The starting design is a nanobody of 116 residues that sits across the strands of its target, a PepSY domain-containing protein from Archaeoglobaceae.

Target sequence: MACIQEENAKTNFSGNGTNTSDENSVQTIDELAREIKNAPEDFLYPYDGLSYDTIAVNVESGRVIVKATSEEVPGEDVYMFVYENGTLVLKSYLLEAIPPSVREQAIAIALSNRTVYENADGHITVRRVLPHTAAKFYIPKELFSVTWHGDRIVSALVDLEEGTVVKTYLSG

Starting design: QLQLVESGGGLVQAGGSLRLSCTASGSRQLMGWFRQGPGKEREFVAYIYWIDGTTYYADSVKGRFTISRDNAKNTLYLQMNSLKSEDTAVYYCAASELPTPFDLVWGKGTRVTVSS

In silico complex, binder last:
């Protein structure tokens, strides 16, 4: 059945289920999960100038896990939402879908800091920190967390726009 | 507010095993274990990203220690096998609400003593 010709809401409005859903006015977790695929810009935060080509959504136990990739860059963005009061609230994320040039720039800026330079060793992760999270550091803009996982953990929180290291962490 | 409660420390003979637990109340994205041995600085042991279960280990514990989580119980575990005297330390649970090691909240620590 080619429902594409039936995209017009008029035929669907003749159905009882559509009217019932409108009367309740509260979206279910499954309806909101579908909206993520239909209107990802309302829920997800790809790196500036990119859009996702693949968005996988998994609904489980009042949670929505989203894994998204763009063919333009390596890496995967992962989001976890919790369903609360008829809405999805973003509770955690790992955002590694980053252009290679931006990743390397963030690493270079991190290494300009002496603590980082002297202790950097091991596997490197570069992750975006969204503006609402970064506001905890009084910098309400996107930042980059660059972390080396060696015998010690060393990390730098990088302001790419200013070319500065905002904060460092060194274990031990 | 994020709070951590550790348990499972104790005295164990070299070659033995011990399992540490840390129960978290509150939002967290990164959790892990650190340790501080006598006369040493606190050092990284292992951590896990809560969202996808990705783990990282210090080289000194790879193959002997396993970090894991039980999402339903909000509990982090550290299974320690083939213990050596150099594993003697106070072990600290740590967590962050961020996907970064910044603003770690620390547990009070649990002592592990490995005797020969």
């Amino acid at each position: 059945m080619a429902c594409i010709q039936e995209e017009n809401a008029k035929t669907n409005f003749s159905g009882n289920g559509t009217n019932t859903s409108d009367e309740n006015s509260v979206q279910t977790i499954d309806e909101l999960a579908r909206e993520i695929k239909n209107a990802p810009e309302d829920f997800l935060y790809p790196y500036d100038g990119l859009s996702y080509d693949t968005i996988a959504v998994n609904v489980e136990s009042g949670r929505v896990i989203v894994k998204a990739t763009s063919e333009e860059v390596p890496g995967e963005d992962v989001y976890m939402f919790v369903y609360e009061n008829g809405t999805l609230v973003l509770k955690s994320y790992l955002l590694e879908a980053i252009p290679p040039s931006v990743r390397e720039q963030a690493i270079a800026i991190a290494l300009s800091n002496r603590t980082v330079y002297e202790n950097a060793d091991g596997h490197i992760t570069v992750r975006r920190v969204l503006p609402h999270t970064a506001a905890k550091f009084y910098i309400p803009k996107e930042l980059f967390s660059v972390t080396w996982h060696g015998d010690r953990i060393v990390s730098a929180l990088v302001d790419l726009e200013e070319g500065t290291v905002v904060k460092t962490y060194l274990s031990g | 507010q994020l709070q951590l409660v550790e348990s499972g420390g104790g005295l164990v003979q070299a070659g033995g095993s011990l399992r540490l637990s840390c129960t978290a109340s509150g939002s967290r994205q990164l959790m892990g274990w650190f340790r501080q041995g006598p006369g040493k600085e606190r050092e990284f042991v292992a951590y896990i990203y809560w969202i996808d279960g990705t783990t990282y280990y210090a080289d000194s514990v790879k193959g002997r220690f396993t970090i894991s989580r039980d999402n339903a119980k909000n509990t982090l575990y550290l299974q320690m096998n083939s213990l050596k005297s150099e594993d003697t330390a106070v072990y600290y649970c740590a967590a962050s609400e961020l996907p970064t090691p910044f603003d770690l909240v620390w547990g009070k620590g649990t002592r592990v003593t490995v005797s020969s």

All structures and binding outcomes here are computed predictions, not measurements. Numbering is sequential along each chain and follows no antibody scheme.

Binder residues 98 to 104 cover the area around target F137, S155 and Y169. Binder Y47 and Y56 meet target H149, binder Y49 and I51 lie by target L94, and binder residues around R42 reach the target's C-terminus. Each variant is made from the best design so far, the incumbent, and compared with it.

## Y49W and I51R

Binder Y49 rests against target L94 and R127 and hydrogen-bonds to the latter, while I51 lies on target V78, Y79, M80, S92, Y93 and L94. Applied together, Y49W and I51R are predicted to be highly detrimental to binding. The variant cannot be placed reliably on the target, so no contacts explain the loss or separate the mutations.

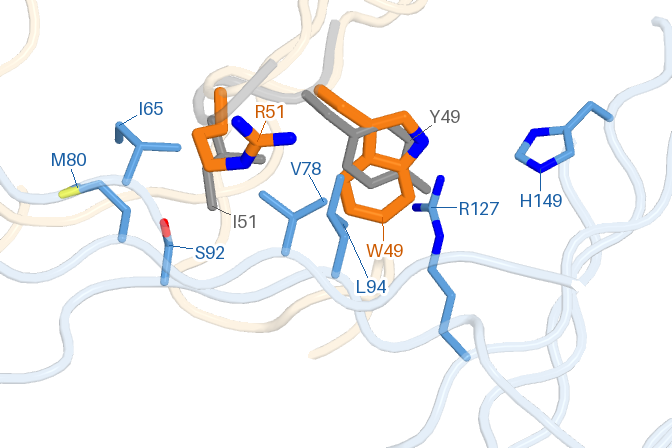
Binder I51R and Y49W near target V78, M80, L94 and R127, with old side chains gray, new ones orange and target residues blue. Only one of the repeated predictions is pictured each time, with dashes for its possible hydrogen bonds; some don't hold up in repeat predictions, and the text doesn't count them.

## Y47F and P101A

Binder Y47 hydrogen-bonds to target H149 and touches I153, and P101 contacts target I153, S155 and Y169. Judged against the incumbent, Y47F with P101A confers diminished predicted binding. F47 keeps only target I153, and A101 only target Y169. The missing hydroxyl, the smaller side chain at 101, or both could be responsible.

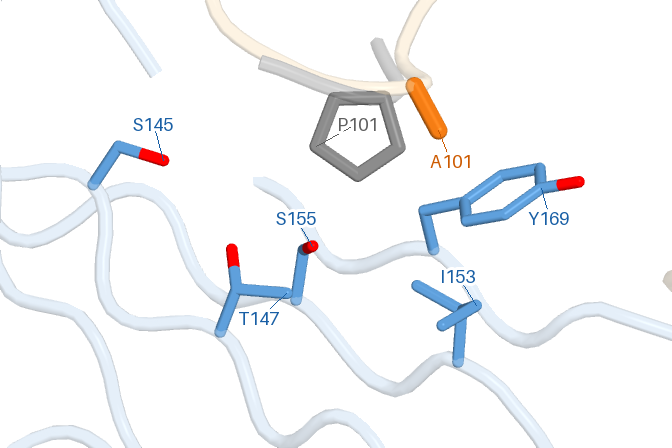
Binder P101A with target I153, S155 and Y169.

## R28Y and D52T

Binder R28 has no stable contact with the target, and D52 only grazes target L94. The R28Y and D52T changes seem to do little to predicted binding, and neither is kept. Y28 still finds no partner. T52 picks up target V78 while binder I51 loses target Y79 and L94, possibly an even trade.

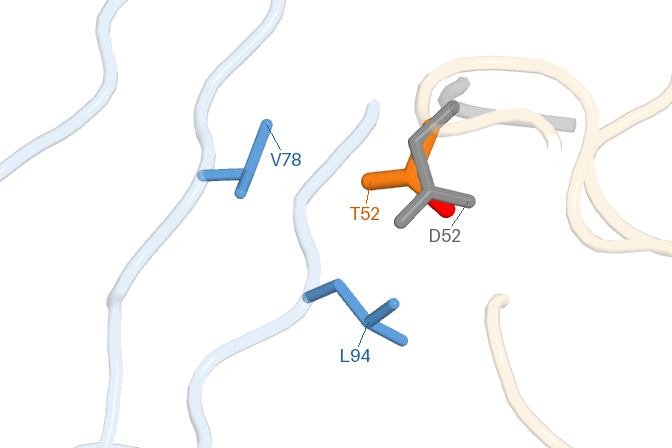
Binder D52T with target V78 and L94.

## L104M

Binder L104 leans on target Y169. For predicted binding, L104M is neutral, and leucine stays. Methionine meets the same ring, suggesting that a similarly sized hydrophobic side chain can do the same job.

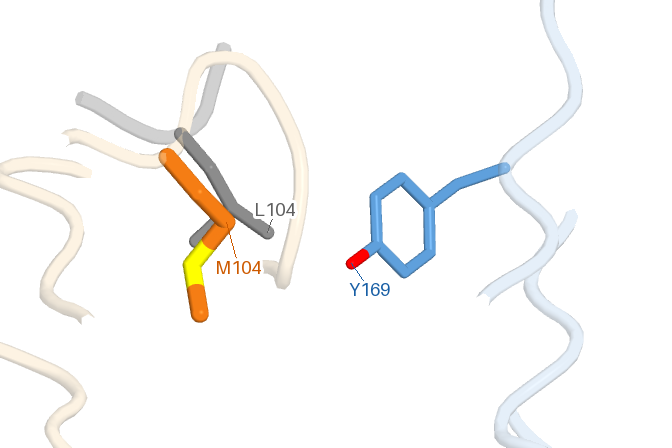
Binder L104M beside target Y169.

## I51Y

Binder I51 sits where target V78 to M80 and S92 to L94 form a largely hydrophobic patch. If I51Y is introduced, the expected result is impaired binding. Tyrosine retains only target M80 and S92, so its long, flat ring probably fits the patch less well than compact, branched isoleucine.

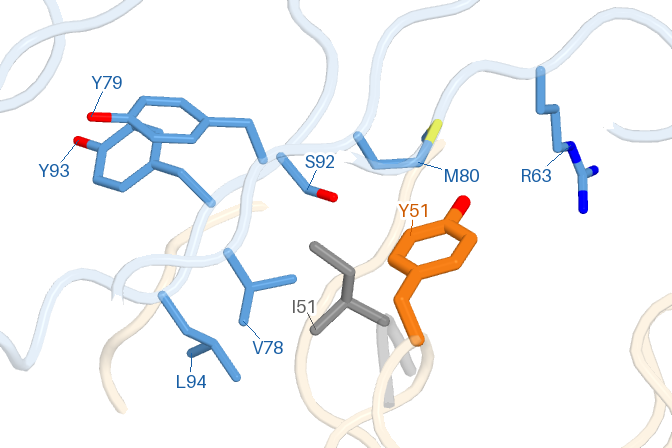
Binder I51Y with target V78, M80, S92 and L94.

## L98R

Binder L98 rests on target F137. The modelled outcome for L98R, compared with the incumbent, is a loss. Arginine keeps target F137 and adds Y138, so the contacts alone do not explain this. There may be a cost to drawing a charge out of water onto this aromatic surface.

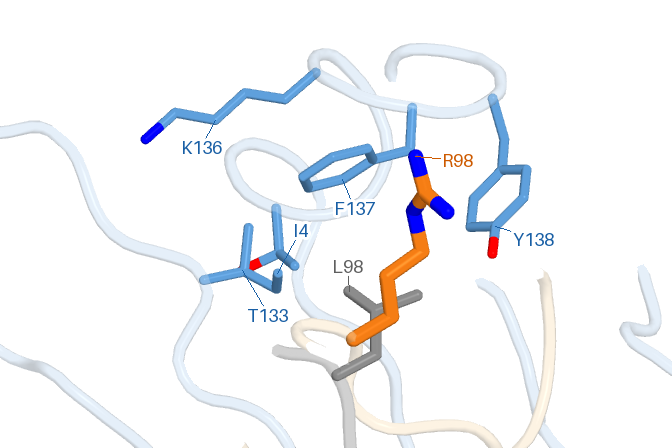
Binder L98R near target K136, F137 and Y138.

## Y49L

Binder Y49 touches target L94 and R127, with a hydrogen bond to the arginine. Applied to this binder, Y49L is predicted to be beneficial, and the variant becomes the incumbent.

Leucine keeps only target L94, and target R127 now bonds to the backbone of binder P99. Binder F44 gains a backbone hydrogen bond with target D151, whose negative charge is no longer close to binder D59. Binder Q29 switches its hydrogen bond from target Y93 to S92, and binder P99 also leaves Y93. The smaller side chain may let the whole interface settle more favorably.

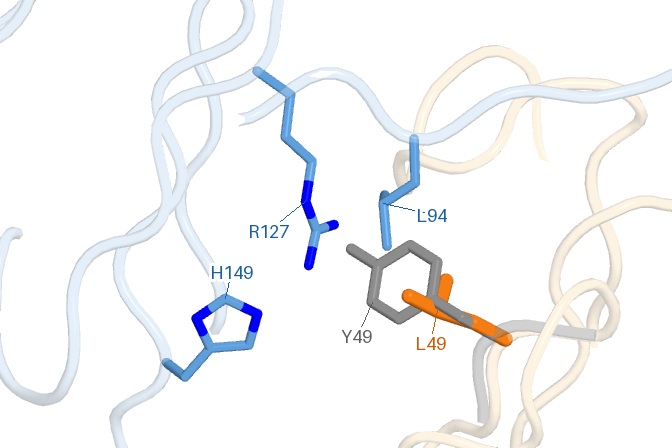
Binder Y49L with target L94, R127 and H149.

## Y56A

In the new incumbent, binder Y56 lies against target H123, T125 and H149 and hydrogen-bonds to R127. Judged against that design, Y56A confers greatly diminished predicted binding. Alanine merely brushes target H149. The likely cause is losing both the ring's broad surface and its hydroxyl.

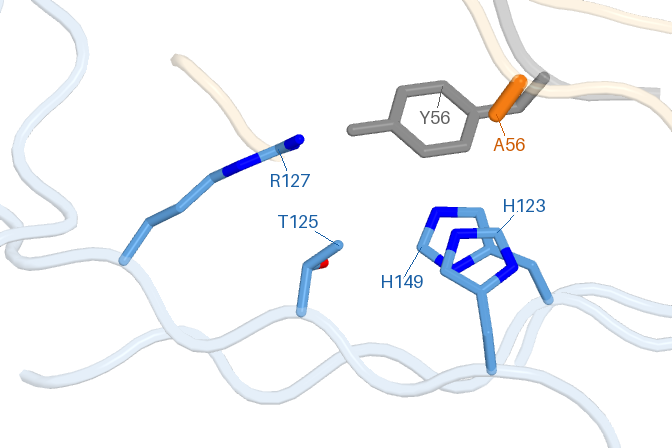
Binder Y56A with target H123, T125, R127 and H149.

## L49F and F102N

Binder L49 contacts target L94, and F102 spans the target strands at S155 to L157 and K167 to Y169. Together, L49F and F102N seem to hurt predicted binding badly. F49 adds target R127, while binder F44 loses its bond to target D151. N102 hydrogen-bonds to target S155 but otherwise holds only L157. Lost aromatic packing at 102 is a plausible cause, though renewed bulk at 49 may contribute.

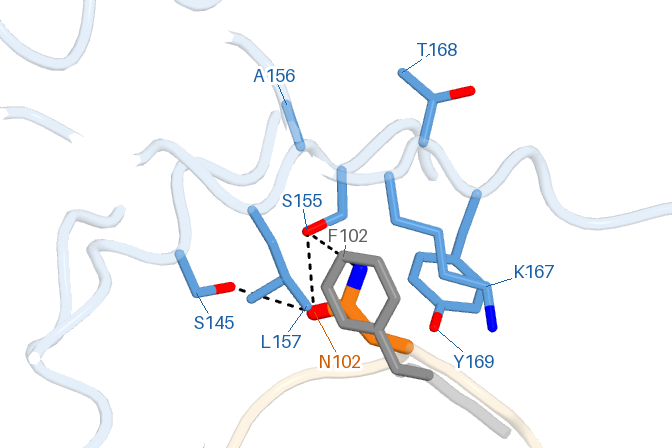
Binder F102N with target S155, L157, K167 and Y169.

## I51S and L104Y

Binder I51 covers target V78, M80 and S92 to L94, and L104 meets target Y169. For predicted binding, I51S with L104Y is detrimental. Y104 stays on target Y169, but S51 only skims its patch, and binder F34 loses target S171. Serine looks too small and polar for the site, although this pair does not isolate its effect.

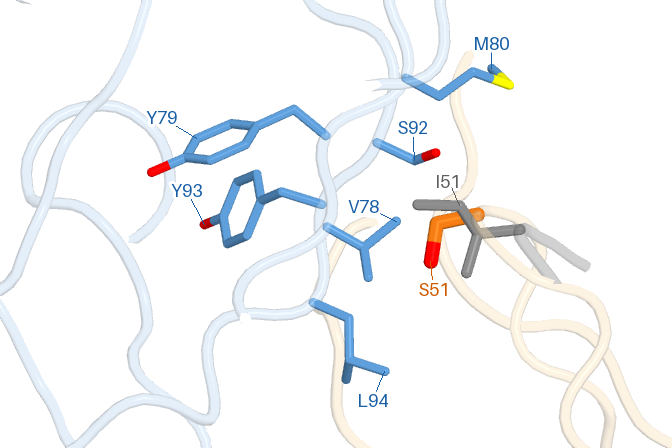
Binder I51S with target V78, M80, Y93 and L94.

## D52Y and Y56T

Binder D52 is at the edge of target L94, while Y56 engages target H123, T125, R127 and H149. If D52Y and Y56T are introduced, the computed verdict is severe impairment. Y52 reaches target V78, Y93 and L94, but binder I51 loses target V78 and S92, and T56 holds only target H149. Crowding beside 51 and removal of the ring at 56 could both matter.

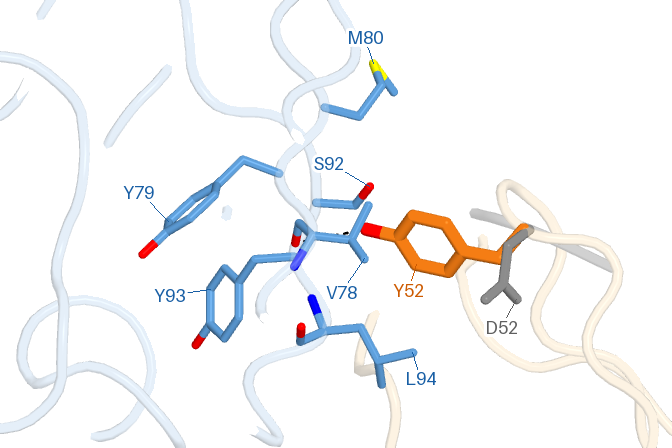
Binder D52Y with target V78, Y93 and L94.

## L104D

Binder L104 offers a nonpolar surface to target Y169. Relative to the incumbent, the predicted outcome for L104D is a loss. Aspartate makes no lasting contact, and the hydrogen bonds from binder Q29, F44 and P99 disappear. A short, charged side chain probably prefers water to the ring that leucine and methionine both cover.

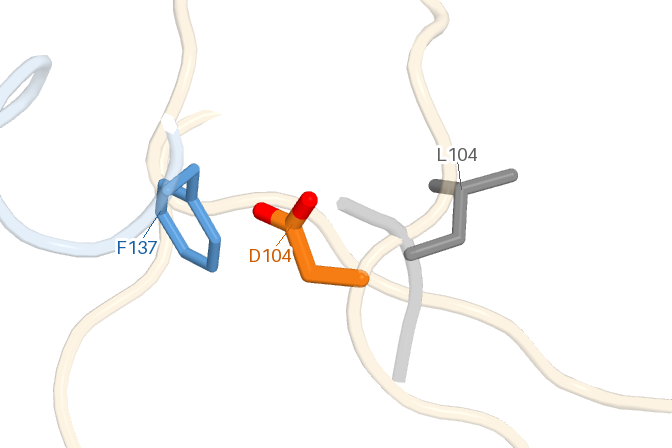
Binder L104D near target F137, with the old binder superimposed on the new pose.

## D103F

Binder D103 forms a salt bridge with target K167. Applied to this binder, D103F is predicted to be neutral, and it is not carried forward. F103 lies against target Y169 and makes a backbone hydrogen bond to it, while binder Q29 and P99 lose their hydrogen bonds. Gains and losses may cancel, and the salt bridge appears replaceable.

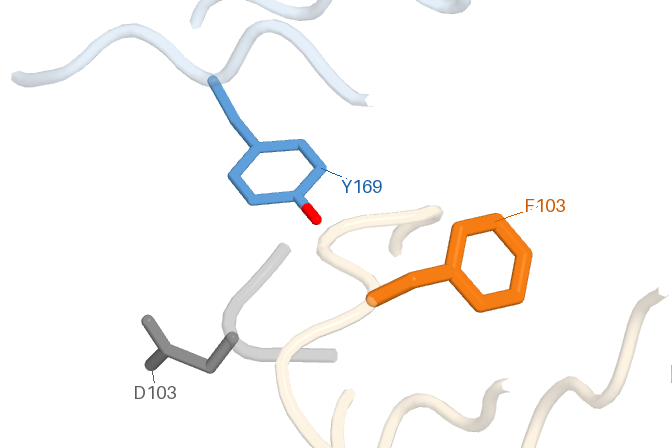
Binder D103F beside target Y169, with the old binder superimposed on the new pose.

## P99F and P101F

The backbone of binder P99 hydrogen-bonds to target R127, and P101 touches target T147, I153 and Y169. Judged against the incumbent, P99F with P101F confers improved predicted binding, and both join Y49L in the new incumbent.

F99 spreads over target Y93, L94, R127 and V129, while F101 keeps the proline's partners. Binder E41 and F44 gain target R152, and binder L98 gains target T133. The D103 salt bridge goes, as do the contacts of binder Y47 with target I153 and binder T100 with target S145. The rings probably bury more surface, but neither mutation can be credited alone.

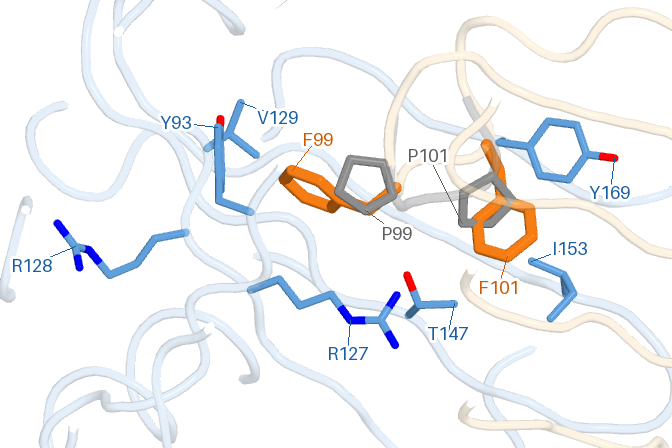
Binder P99F and P101F with target Y93, R127, V129, T147, I153 and Y169.

## Y47L and L98Q

Binder Y47 lies against target H149 and hydrogen-bonds to it, and L98 contacts target T133 and F137. The Y47L and L98Q changes seem to hurt modelled binding greatly. L47 scarcely reaches target H149 and I153, Q98 keeps only target T133, and the contacts with target R152 vanish. Either mutation could be costly, since each removes packing against a target ring.

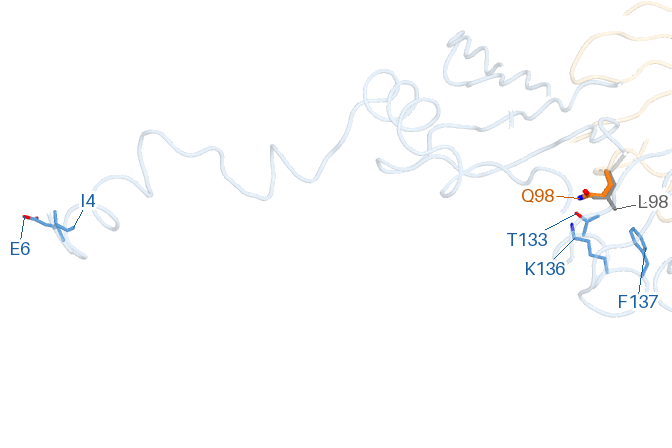
Binder L98Q with target T133, K136 and F137.

## D52Y and F102S

Binder D52 grazes target L94, while F102 nestles among target F137, S155 to L157 and K167 to Y169. For predicted binding, D52Y with F102S is strongly detrimental. Y52 contacts target K67, V78 and L94 and hydrogen-bonds to E76, but binder I51 again loses part of its patch. S102 retains only target F137 and K167. As with F102N, the missing ring is a likely factor, though it is not isolated.

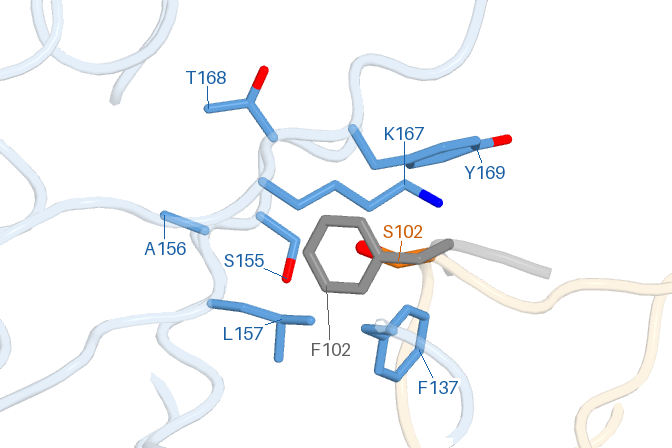
Binder F102S with target F137, S155, L157, K167 and Y169.

## I51S

Binder I51 now rests on target V78, Y79, M80, S92 and Y93. If I51S is introduced alone, binding is expected to be greatly impaired. Serine makes only glancing contact with target I65, M80 and S92, and binder E41 and F44 lose target R152. Filling this patch appears to help seat the rest of the binder.

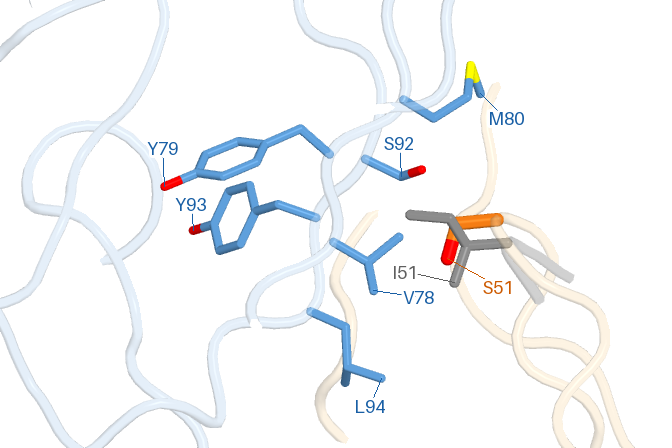
Binder I51S with target V78, Y79, M80, S92 and Y93.

## I51S and T100F

Binder I51 occupies the same patch, and T100 lightly touches target F137. Compared with the incumbent, the predicted outcome for I51S with T100F is a loss. S51 has no stable partner, whereas F100 meets target V129, T133 and F137. The loss is smaller than with I51S alone, suggesting that the new ring partly compensates.

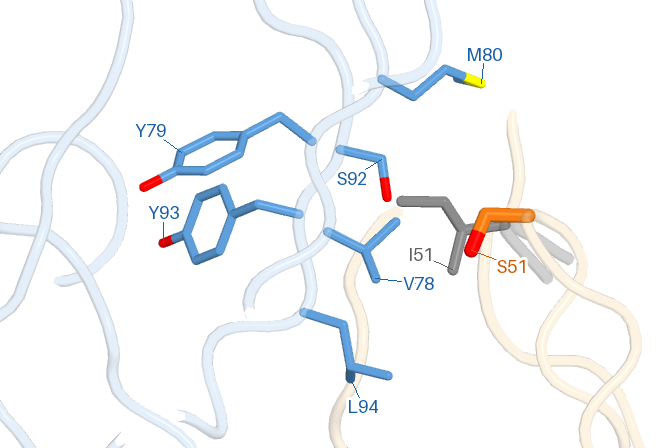
Binder I51S near target V78, M80, S92 and L94.

## The final design and what the target wants

The best design carries Y49L, P99F and P101F. It is predicted to bind far better than the start, and its interface is modelled with confidence.

Final design: QLQLVESGGGLVQAGGSLRLSCTASGSRQLMGWFRQGPGKEREFVAYILWIDGTTYYADSVKGRFTISRDNAKNTLYLQMNSLKSEDTAVYYCAASELFTFFDLVWGKGTRVTVSS

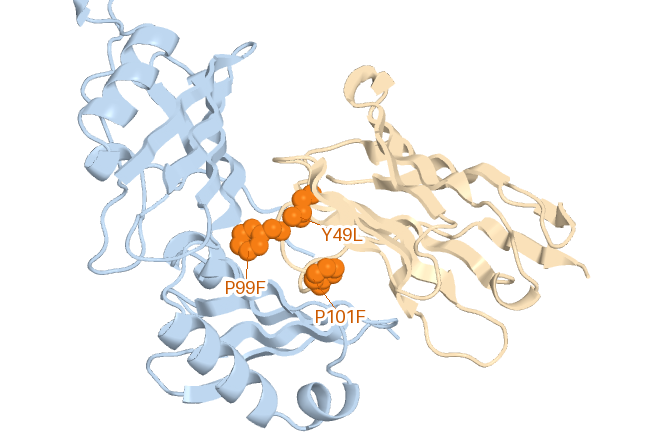
The final complex, with the target pale blue, the binder pale orange and the side chains of Y49L, P99F and P101F as orange spheres.

The predictions favor well-fitted hydrophobic and aromatic side chains across the target's strands. Single mutations give the clearest support to isoleucine at binder position 51 on the patch around target M80, tyrosine at 56 by target H149 and R127, and leucine over tyrosine at 49. They also favor leucine over arginine at 98, by target F137, and leucine or methionine at 104, on target Y169.

Paired mutations point, less separably, to phenylalanines at binder positions 99, 101 and 102, and to a tyrosine at 47 that can hydrogen-bond to target H149. Phenylalanine at 100 may help, but it is untested with I51 intact.

The predictions argue against shrinking or enlarging binder position 51, stripping the rings from 56 or 102, and putting arginine at 98 or aspartate at 104. An individual polar contact need not be preserved: the final design gives up both the hydrogen bond of binder Y49 and the salt bridge of binder D103.